# Side-chain substitutions in a minibinder against a BadM/Rrf2 family transcriptional regulator

Target, a BadM/Rrf2 family transcriptional regulator: MKLNQFTDLGLRTLIYLTQPNRETPFTIGEMASELNVSANHLVKVVHFLARQGWVNTTRGRNGGIVLAKDMLEYQLGTVIRILEERADNSNELVNCHSPECVLIRHCQLKSLLHSAMLNFFEYLNQYTLADAVNNPQSLSALWRIDSLDFPGRSL

Starting minibinder: SDDEEDFELFLWLVAYAFIGDDDVLAAFLADGEPRDPRVRRLKRRLRRLARELYREFYGEEHVPD

Computed backbone of the complex, before any changes:
Amino acid sequence: MKLNQFTDLGLRTLIYLTQPNRETPFTIGEMASELNVSANHLVKVVHFLARQGWVNTTRGRNGGIVLAKDMLEYQLGTVIRILEERADNSNELVNCHSPECVLIRHCQLKSLLHSAMLNFFEYLNQYTLADAVNNPQSLSALWRIDSLDFPGRSL
Amino acid sequence: SDDEEDFELFLWLVAYAFIGDDDVLAAFLADGEPRDPRVRRLKRRLRRLARELYREFYGEEHVPD
């Protein structure tokens, strides 16, 4: 199982915005370049994050995007669940219609998988965005995101 | 309205993402009617593009003409 690309970009955007020592807000252009993603995808993600109150935008020549809340206020399970709900309108973990499942009316697998996903999000709610970027044992290196091997972090 | 404010935020993000020239971007963001006809045309085109992207992403939510 993997997260939708929308969710993955949403999480990477929030992590990217945690970078310290920045005097000006981040621009979409530099974020798209650094994350190696299309501006179209990033606009949609940032807009959705702003709708959730998770980022603030500042208009003007020196404007941009910043986190709206302290890193400790972003529960990972809640963030991921909301991003996944937006990304996947089907809400189905199994395809009971292609090929057709002869047990479709009596099958409980869909319900069991849904319950497992709820537990997955509840587990992650023990952690915040701060936990995702903070490593007390190796703090100096984690912040660069380079150790996460963001493909196409370019040049 | 809340719907208009939400769409205007989306349009603003589109402008930031696609306008590379600082003078053009400043003219786009300025209040009132732009003096440069190219900027006026750009505002109309980007508003149309933003409306299409917004509708694709959010469905039939209210989108200003």

All structures and binding effects described here were predicted by computation, and none was measured.

## 1. Positions 16 and 22

The candidate with leucine in place of Tyr16 and proline in place of Asp22 was predicted to bind more avidly than the starting design. Tyr16 had hydrogen-bonded to the backbone of target Gly60, whereas Leu16 lay against target Thr27, Ile28 and Gly64. Pro22 rested on target Arg61, which the aspartate had only grazed. Closer packing at either site may explain the gain. This candidate became the template, the best design so far and the basis for further substitutions.

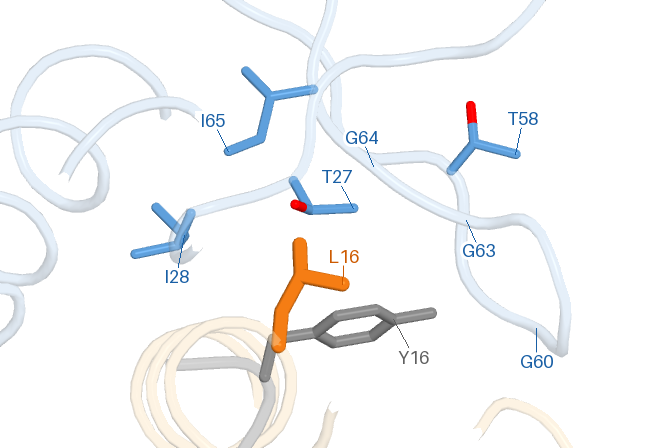
Leucine (orange) in place of Tyr16 (gray), with target residues including Thr27, Ile28, Gly60 and Gly64 in blue. Throughout, dashed lines are the polar contacts of just the one model drawn; only those that persist from model to model count as bonds in the text.

## 2. Positions 10 and 18

Relative to the template, proline in place of Phe10 and glycine in place of Phe18 made the modelled interaction far weaker. Phe10 had covered target Val43 and His47, and Phe18 had met target Ala39. No reliable bound structure emerged. Both substitutions removed an aromatic ring and put a poor helix former into helix 1, so either could have been responsible.

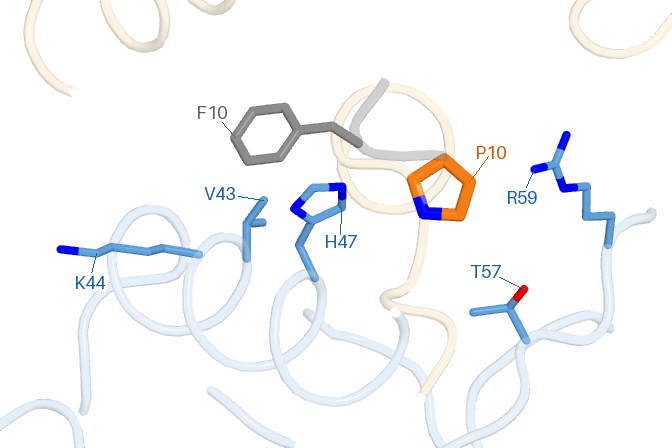
Proline in place of Phe10, overlaid on the template's pose near target Val43, Lys44 and His47.

## 3. Position 54

When glutamine was introduced in place of Tyr54, predicted binding weakened sharply. The tyrosine had formed a hydrogen bond with target Arg51, and the candidate could not be placed on the target with confidence. Glutamine can also form hydrogen bonds, so the reach or bulk of the ring may have been what mattered.

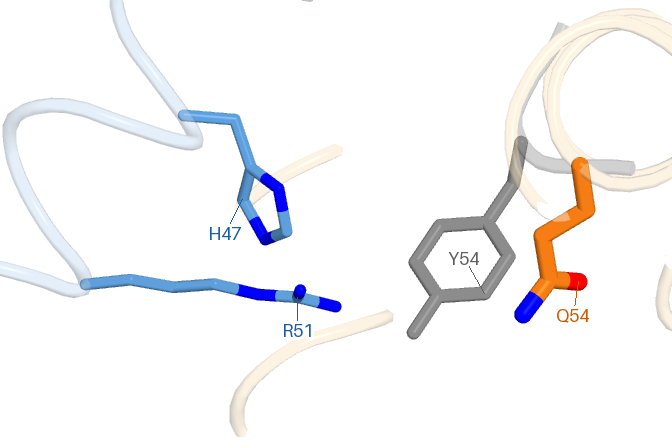
Glutamine in place of Tyr54, overlaid on the template's pose near target His47 and Arg51.

## 4. Positions 6 and 53

Leucine in place of Asp6 with asparagine in place of Leu53 was computed to disfavor complex formation strongly. Asp6 had hydrogen-bonded to target His47 and formed a salt bridge with target Arg51, while Leu53 had leaned on target Asn40. The candidate's binding mode was uncertain. Leucine could not have supplied the charge pair, but the two effects were not separated.

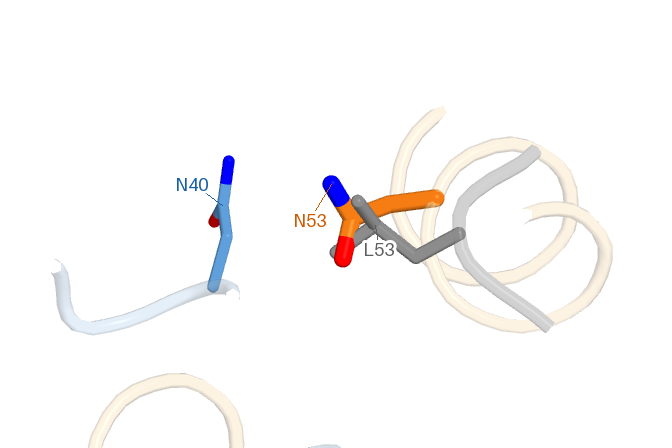
Asparagine in place of Leu53, overlaid on the template's pose beside target Asn40.

## 5. Positions 14 and 17

For methionine in place of Val14 and valine in place of Ala17, predicted binding deteriorated greatly relative to the template. Val14 had only brushed target Val43, and Ala17 had sat against target Ile28. The larger side chains may have crowded a close approach, although there was no dependable model of the complex to confirm this.

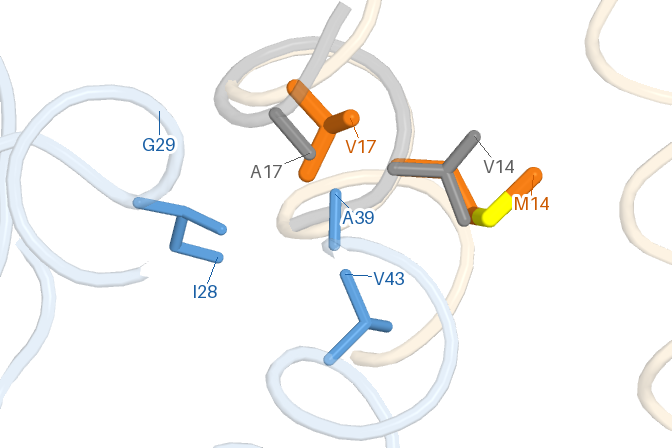
Valine in place of Ala17 and methionine in place of Val14, with target Ile28, Gly29, Ala39 and Val43.

## 6. Position 29

The candidate with alanine in place of Leu29 was expected to bind far more avidly than the template. The leucine had pressed against target Gly60, whereas Ala29 used its backbone to hydrogen-bond with target Arg59. Binder Trp12 gained a hydrogen bond to the backbone of target Thr58, and binder Leu16 gained a main-chain hydrogen bond with target Ile28 and contact with target Gly63.

Binder Leu9 and Tyr58 lost contact with target Thr57 and Arg86, respectively. Removing bulk probably let the binder settle better against the target's glycine-rich loop. This candidate became the template.

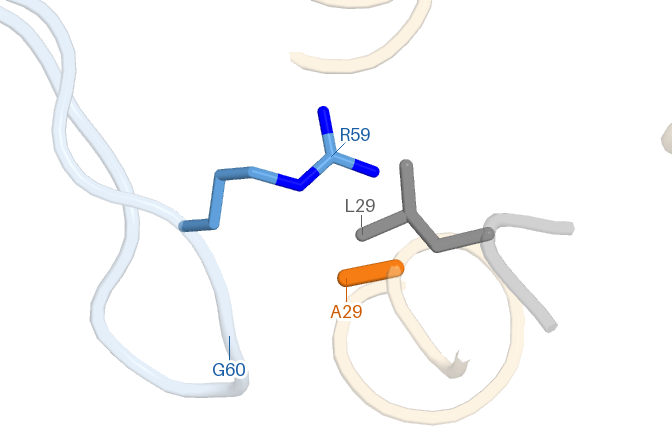
Alanine in place of Leu29, with target Arg59 and Gly60.

## 7. Positions 6 and 57

Relative to the template, histidine in place of Asp6 and leucine in place of Phe57 made the predicted interaction much weaker. His6 kept the backbone hydrogen bond to target His47 but lost the side-chain one, and it met target Arg51 through a hydrogen bond and packing instead of a salt bridge. Leu57 retained contact with target Lys44 and added target Arg86. The missing carboxylate therefore seemed the likelier cause, though it was not isolated.

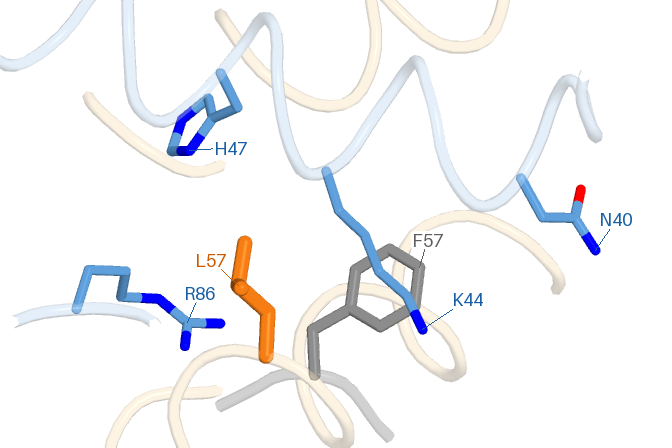
Leucine in place of Phe57, with target Asn40, Lys44, His47 and Arg86.

## 8. Position 13

When glutamate was introduced in place of Leu13, modelled binding fell steeply. Leu13 had nestled among target Ile28, Val46 and His47. Glu13 kept only His47 of these and formed a salt bridge with target Arg59, while binder Asp6 and Tyr58 each lost a hydrogen bond to that histidine. The ion pair apparently could not repay the cost of putting a charge at a largely nonpolar site.

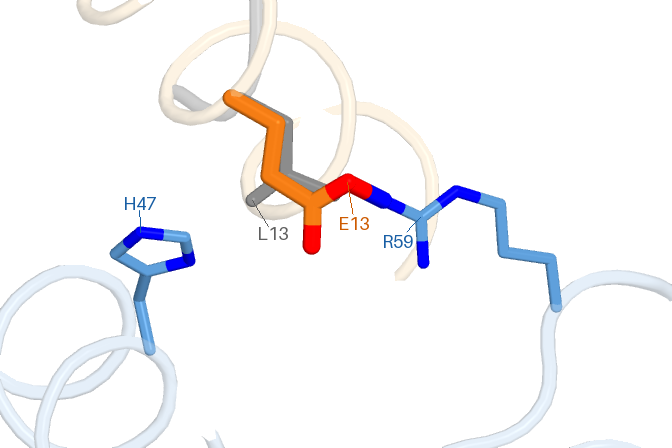
Glutamate in place of Leu13, with the template overlaid on the candidate's pose near target His47 and Arg59.

## 9. Positions 16 and 17

Histidine in place of Leu16 with glutamine in place of Ala17 was predicted to disfavor complex formation heavily. His16 hydrogen-bonded to the backbone of target Gly63, but gave up the main-chain bonds with target Ile28 and Gly29 and the packing against target Gly64 and Ile65. Gln17 met target Ala39 and Asn40 instead of Ile28. The polar pair seemed to unseat this part of helix 1.

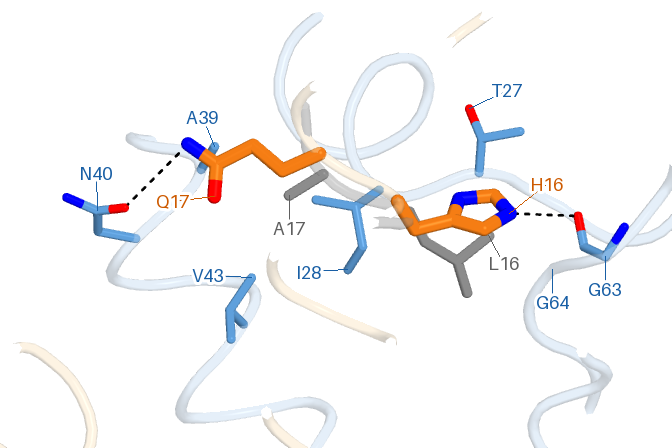
Histidine in place of Leu16 and glutamine in place of Ala17, with target Ile28, Ala39, Asn40 and Gly63.

## 10. Position 16

For arginine in place of Leu16, computed binding deteriorated severely. Arg16 touched target Thr27 and hydrogen-bonded to the backbone of target Gly63, but leucine's main-chain bonds and its packing against target Ile28 and Ile65 disappeared. Binder Phe18 also parted from target Ala39. This single substitution suggested that a long, charged side chain fitted poorly by the two isoleucines.

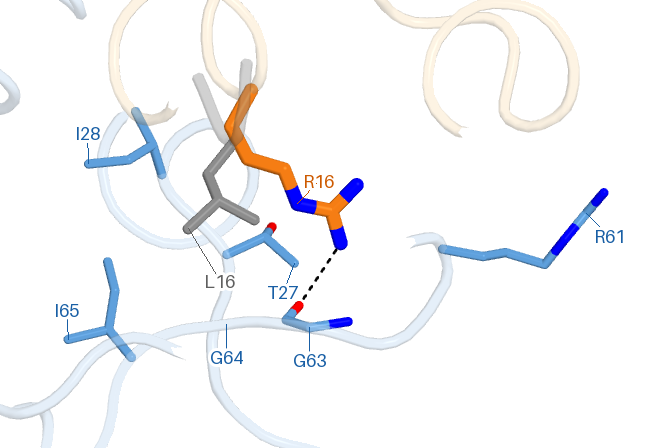
Arginine in place of Leu16, with target Thr27, Ile28, Gly63 and Ile65.

## 11. Positions 10 and 28

The candidate with tyrosine in place of Phe10 and serine in place of Phe28 was predicted to bind far less avidly than the template. Tyr10 covered target Val43 and His47 as phenylalanine had, and Ser28 lost only a glancing contact with target Arg59. These small changes did not explain so large an effect.

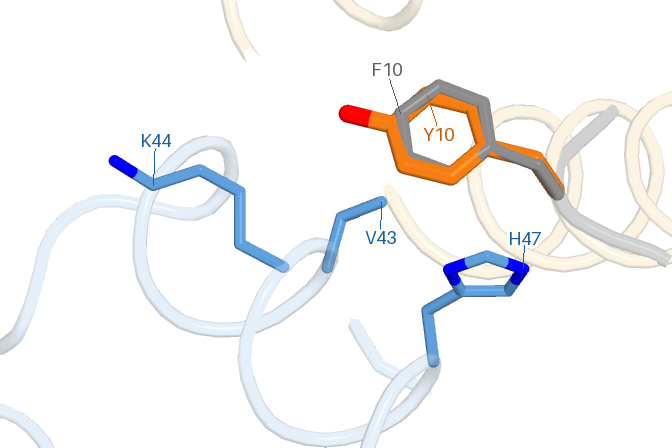
Tyrosine in place of Phe10, with target Val43, Lys44 and His47.

## 12. Positions 12 and 16

Relative to the template, serine in place of Trp12 and tyrosine in place of Leu16 made the computed interaction far weaker. Trp12 had stretched along target Thr57, Thr58 and Arg59, whereas serine scarcely reached Thr57. Tyr16 took over the hydrogen bond to the backbone of target Thr58, but lacked leucine's contact with target Ile65 and its main-chain bond with target Ile28. Both the lost indole surface and the bulkier residue 16 may have contributed.

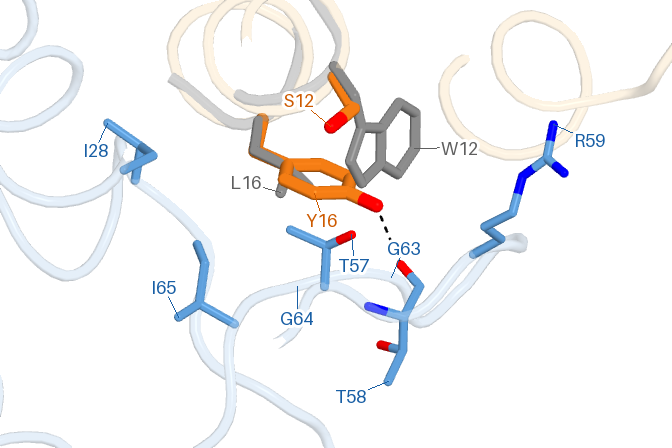
Tyrosine in place of Leu16 and serine in place of Trp12, with target Ile28, Thr57, Thr58, Arg59 and Ile65.

## 13. Positions 10 and 22

When leucine was introduced in place of Phe10 and isoleucine in place of Pro22, predicted binding weakened greatly. Phe10 had lain over target Val43 and His47, and Pro22 against target Arg61. No trustworthy arrangement of the complex was found, so the effect of losing the aromatic ring could not be told from that of losing the proline.

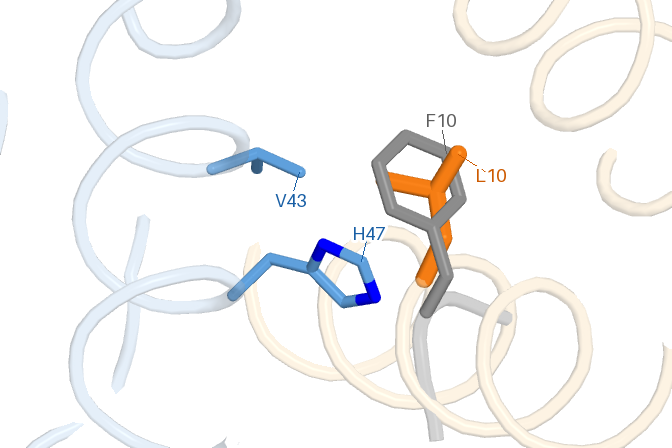
Leucine in place of Phe10, with target Val43 and His47.

## 14. Positions 9 and 65

Aspartate in place of Leu9 with glutamine in place of Asp65 was expected to leave complex formation essentially unaffected. Residue 9 traded contact with target His47 for a salt bridge with target Arg59, while binder Ala29 lost its hydrogen bond to that arginine. Binder residue 65 made no lasting contact in either form. Gains and losses apparently balanced, and the template was retained.

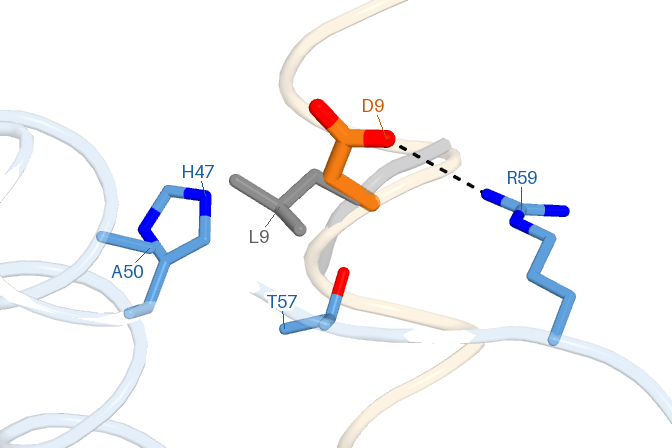
Aspartate in place of Leu9, with target His47, Ala50, Thr57 and Arg59.

## 15. Position 9

For methionine in place of Leu9, predicted binding persisted almost unchanged. Met9 kept the contact with target His47 and extended to target Ala50, while binder Trp12 lost its packing against target Thr57. Having accommodated both an acid and a longer nonpolar chain, position 9 appeared permissive. The substitution was not carried forward.

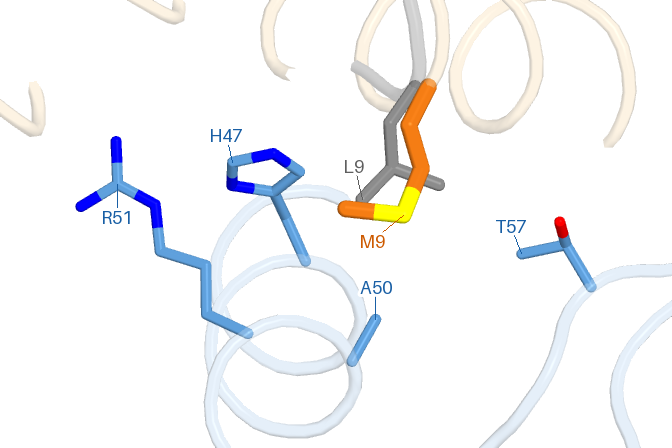
Methionine in place of Leu9, with target His47, Ala50, Arg51 and Thr57.

## 16. Position 57

The candidate with tyrosine in place of Phe57 was modelled to bind much as the template did. The ring still lay against target Lys44, and Tyr57 added a hydrogen bond to the backbone of target Asn40. That bond may merely have replaced one to water. The template stayed as it was.

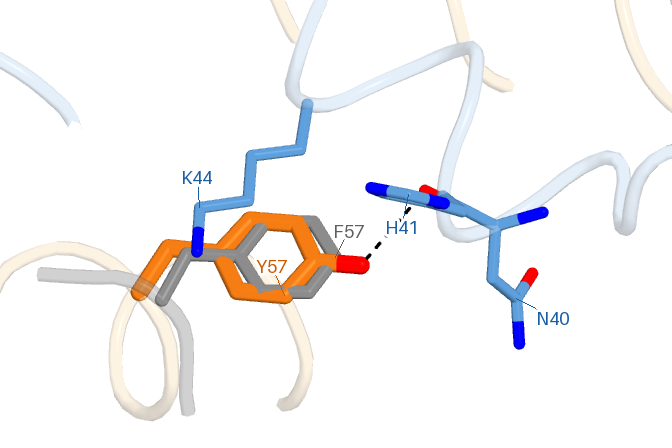
Tyrosine in place of Phe57, with target Asn40, His41 and Lys44.

## 17. Positions 6 and 16

Relative to the template, glycine in place of Asp6 and methionine in place of Leu16 made the predicted interaction much weaker. Gly6 kept only the backbone hydrogen bond to target His47, forfeiting the salt bridge with target Arg51. Met16 still touched target Ile28 and Ile65, but lost target Gly63 and Gly64 and the main-chain bonds to target Ile28 and Gly29. Either set of losses could have accounted for the result.

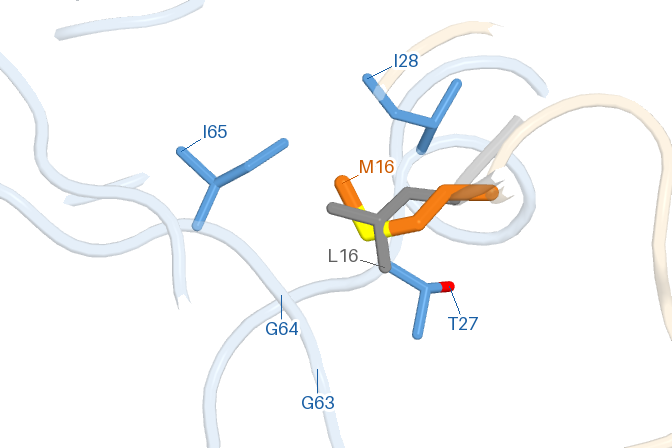
Methionine in place of Leu16, with target Ile28, Gly63, Gly64 and Ile65.

## 18. Positions 13 and 57

When phenylalanine was introduced in place of Leu13 and glutamate in place of Phe57, predicted binding improved. Phe13 preserved the contacts with target Ile28, Val46 and His47 and also reached target Ala50, Thr57 and Ile65. Glu57 stayed against target Lys44 and formed a salt bridge with target Arg86. Binder Trp12 gained a hydrogen bond to target Thr57, although binder Ala29 lost its bond to target Arg59. Fuller nonpolar packing and the new charge pair were both plausible contributors, and the two substitutions were kept together.

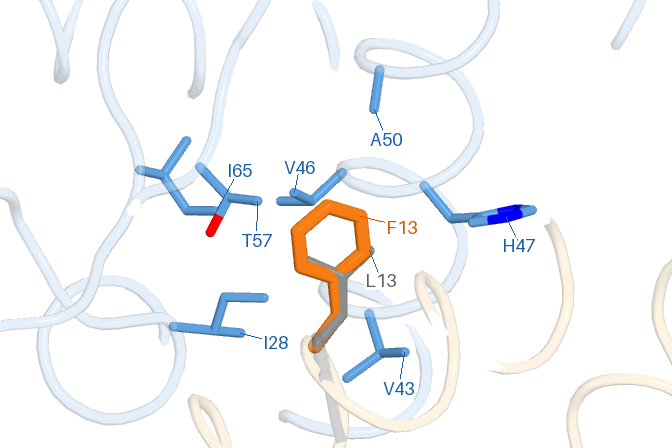
Phenylalanine in place of Leu13, with target Ile28, Val46, His47, Ala50, Thr57 and Ile65.

## What the predictions favored

Candidate 18 was the best overall and was predicted to bind far better than the starting design. It carried phenylalanine in place of Leu13, leucine in place of Tyr16, proline in place of Asp22, alanine in place of Leu29 and glutamate in place of Phe57, and its interface was modelled with confidence.

Final sequence: SDDEEDFELFLWFVALAFIGDPDVLAAFAADGEPRDPRVRRLKRRLRRLARELYREEYGEEHVPD

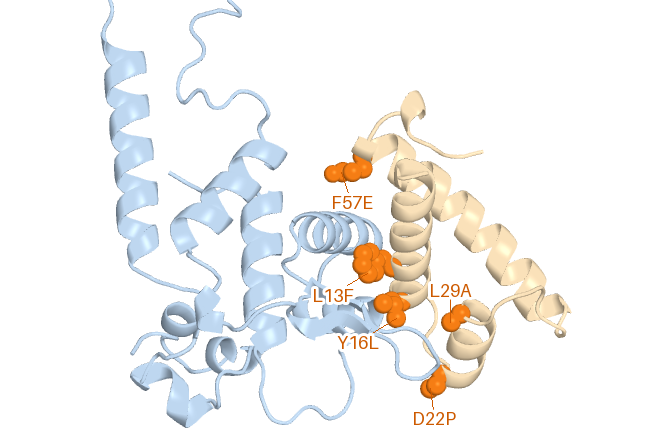
The final complex, with the target in pale blue, the binder in pale orange and side chains that differ from the start as orange spheres.

The predictions favored a largely nonpolar face on binder helix 1. Phe10 covered target Val43 and His47, Trp12 lay along target Thr57 to Arg59, and a large hydrophobic residue at 13 filled the site by target Ile28 and Val46. Leucine suited position 16, beside target Ile28 and Ile65, with Ala17 and Phe18 completing the face. In helix 2, the small alanine at 29 gave the only gain traceable to a single substitution.

Around this core, the favored design set acids against the target's basic residues: binder Asp6, Asp23, Glu56 and Glu57 paired with target Arg51, Arg61, Lys44 and Arg86, respectively. Binder Tyr58 engaged target His47 and Arg51. Tyrosine was strongly preferred to glutamine at 54, although it was not among the final contacts, while positions 9 and 57 allowed some variety.

The predictions argued most directly against glutamate at 13 and arginine at 16, where new polar bonds came at the expense of nonpolar packing. Less certainly, because the substitutions came in pairs, they argued against removing the Asp6 carboxylate, replacing Phe10 or Trp12, enlarging Ala17, or putting proline or glycine into helix 1.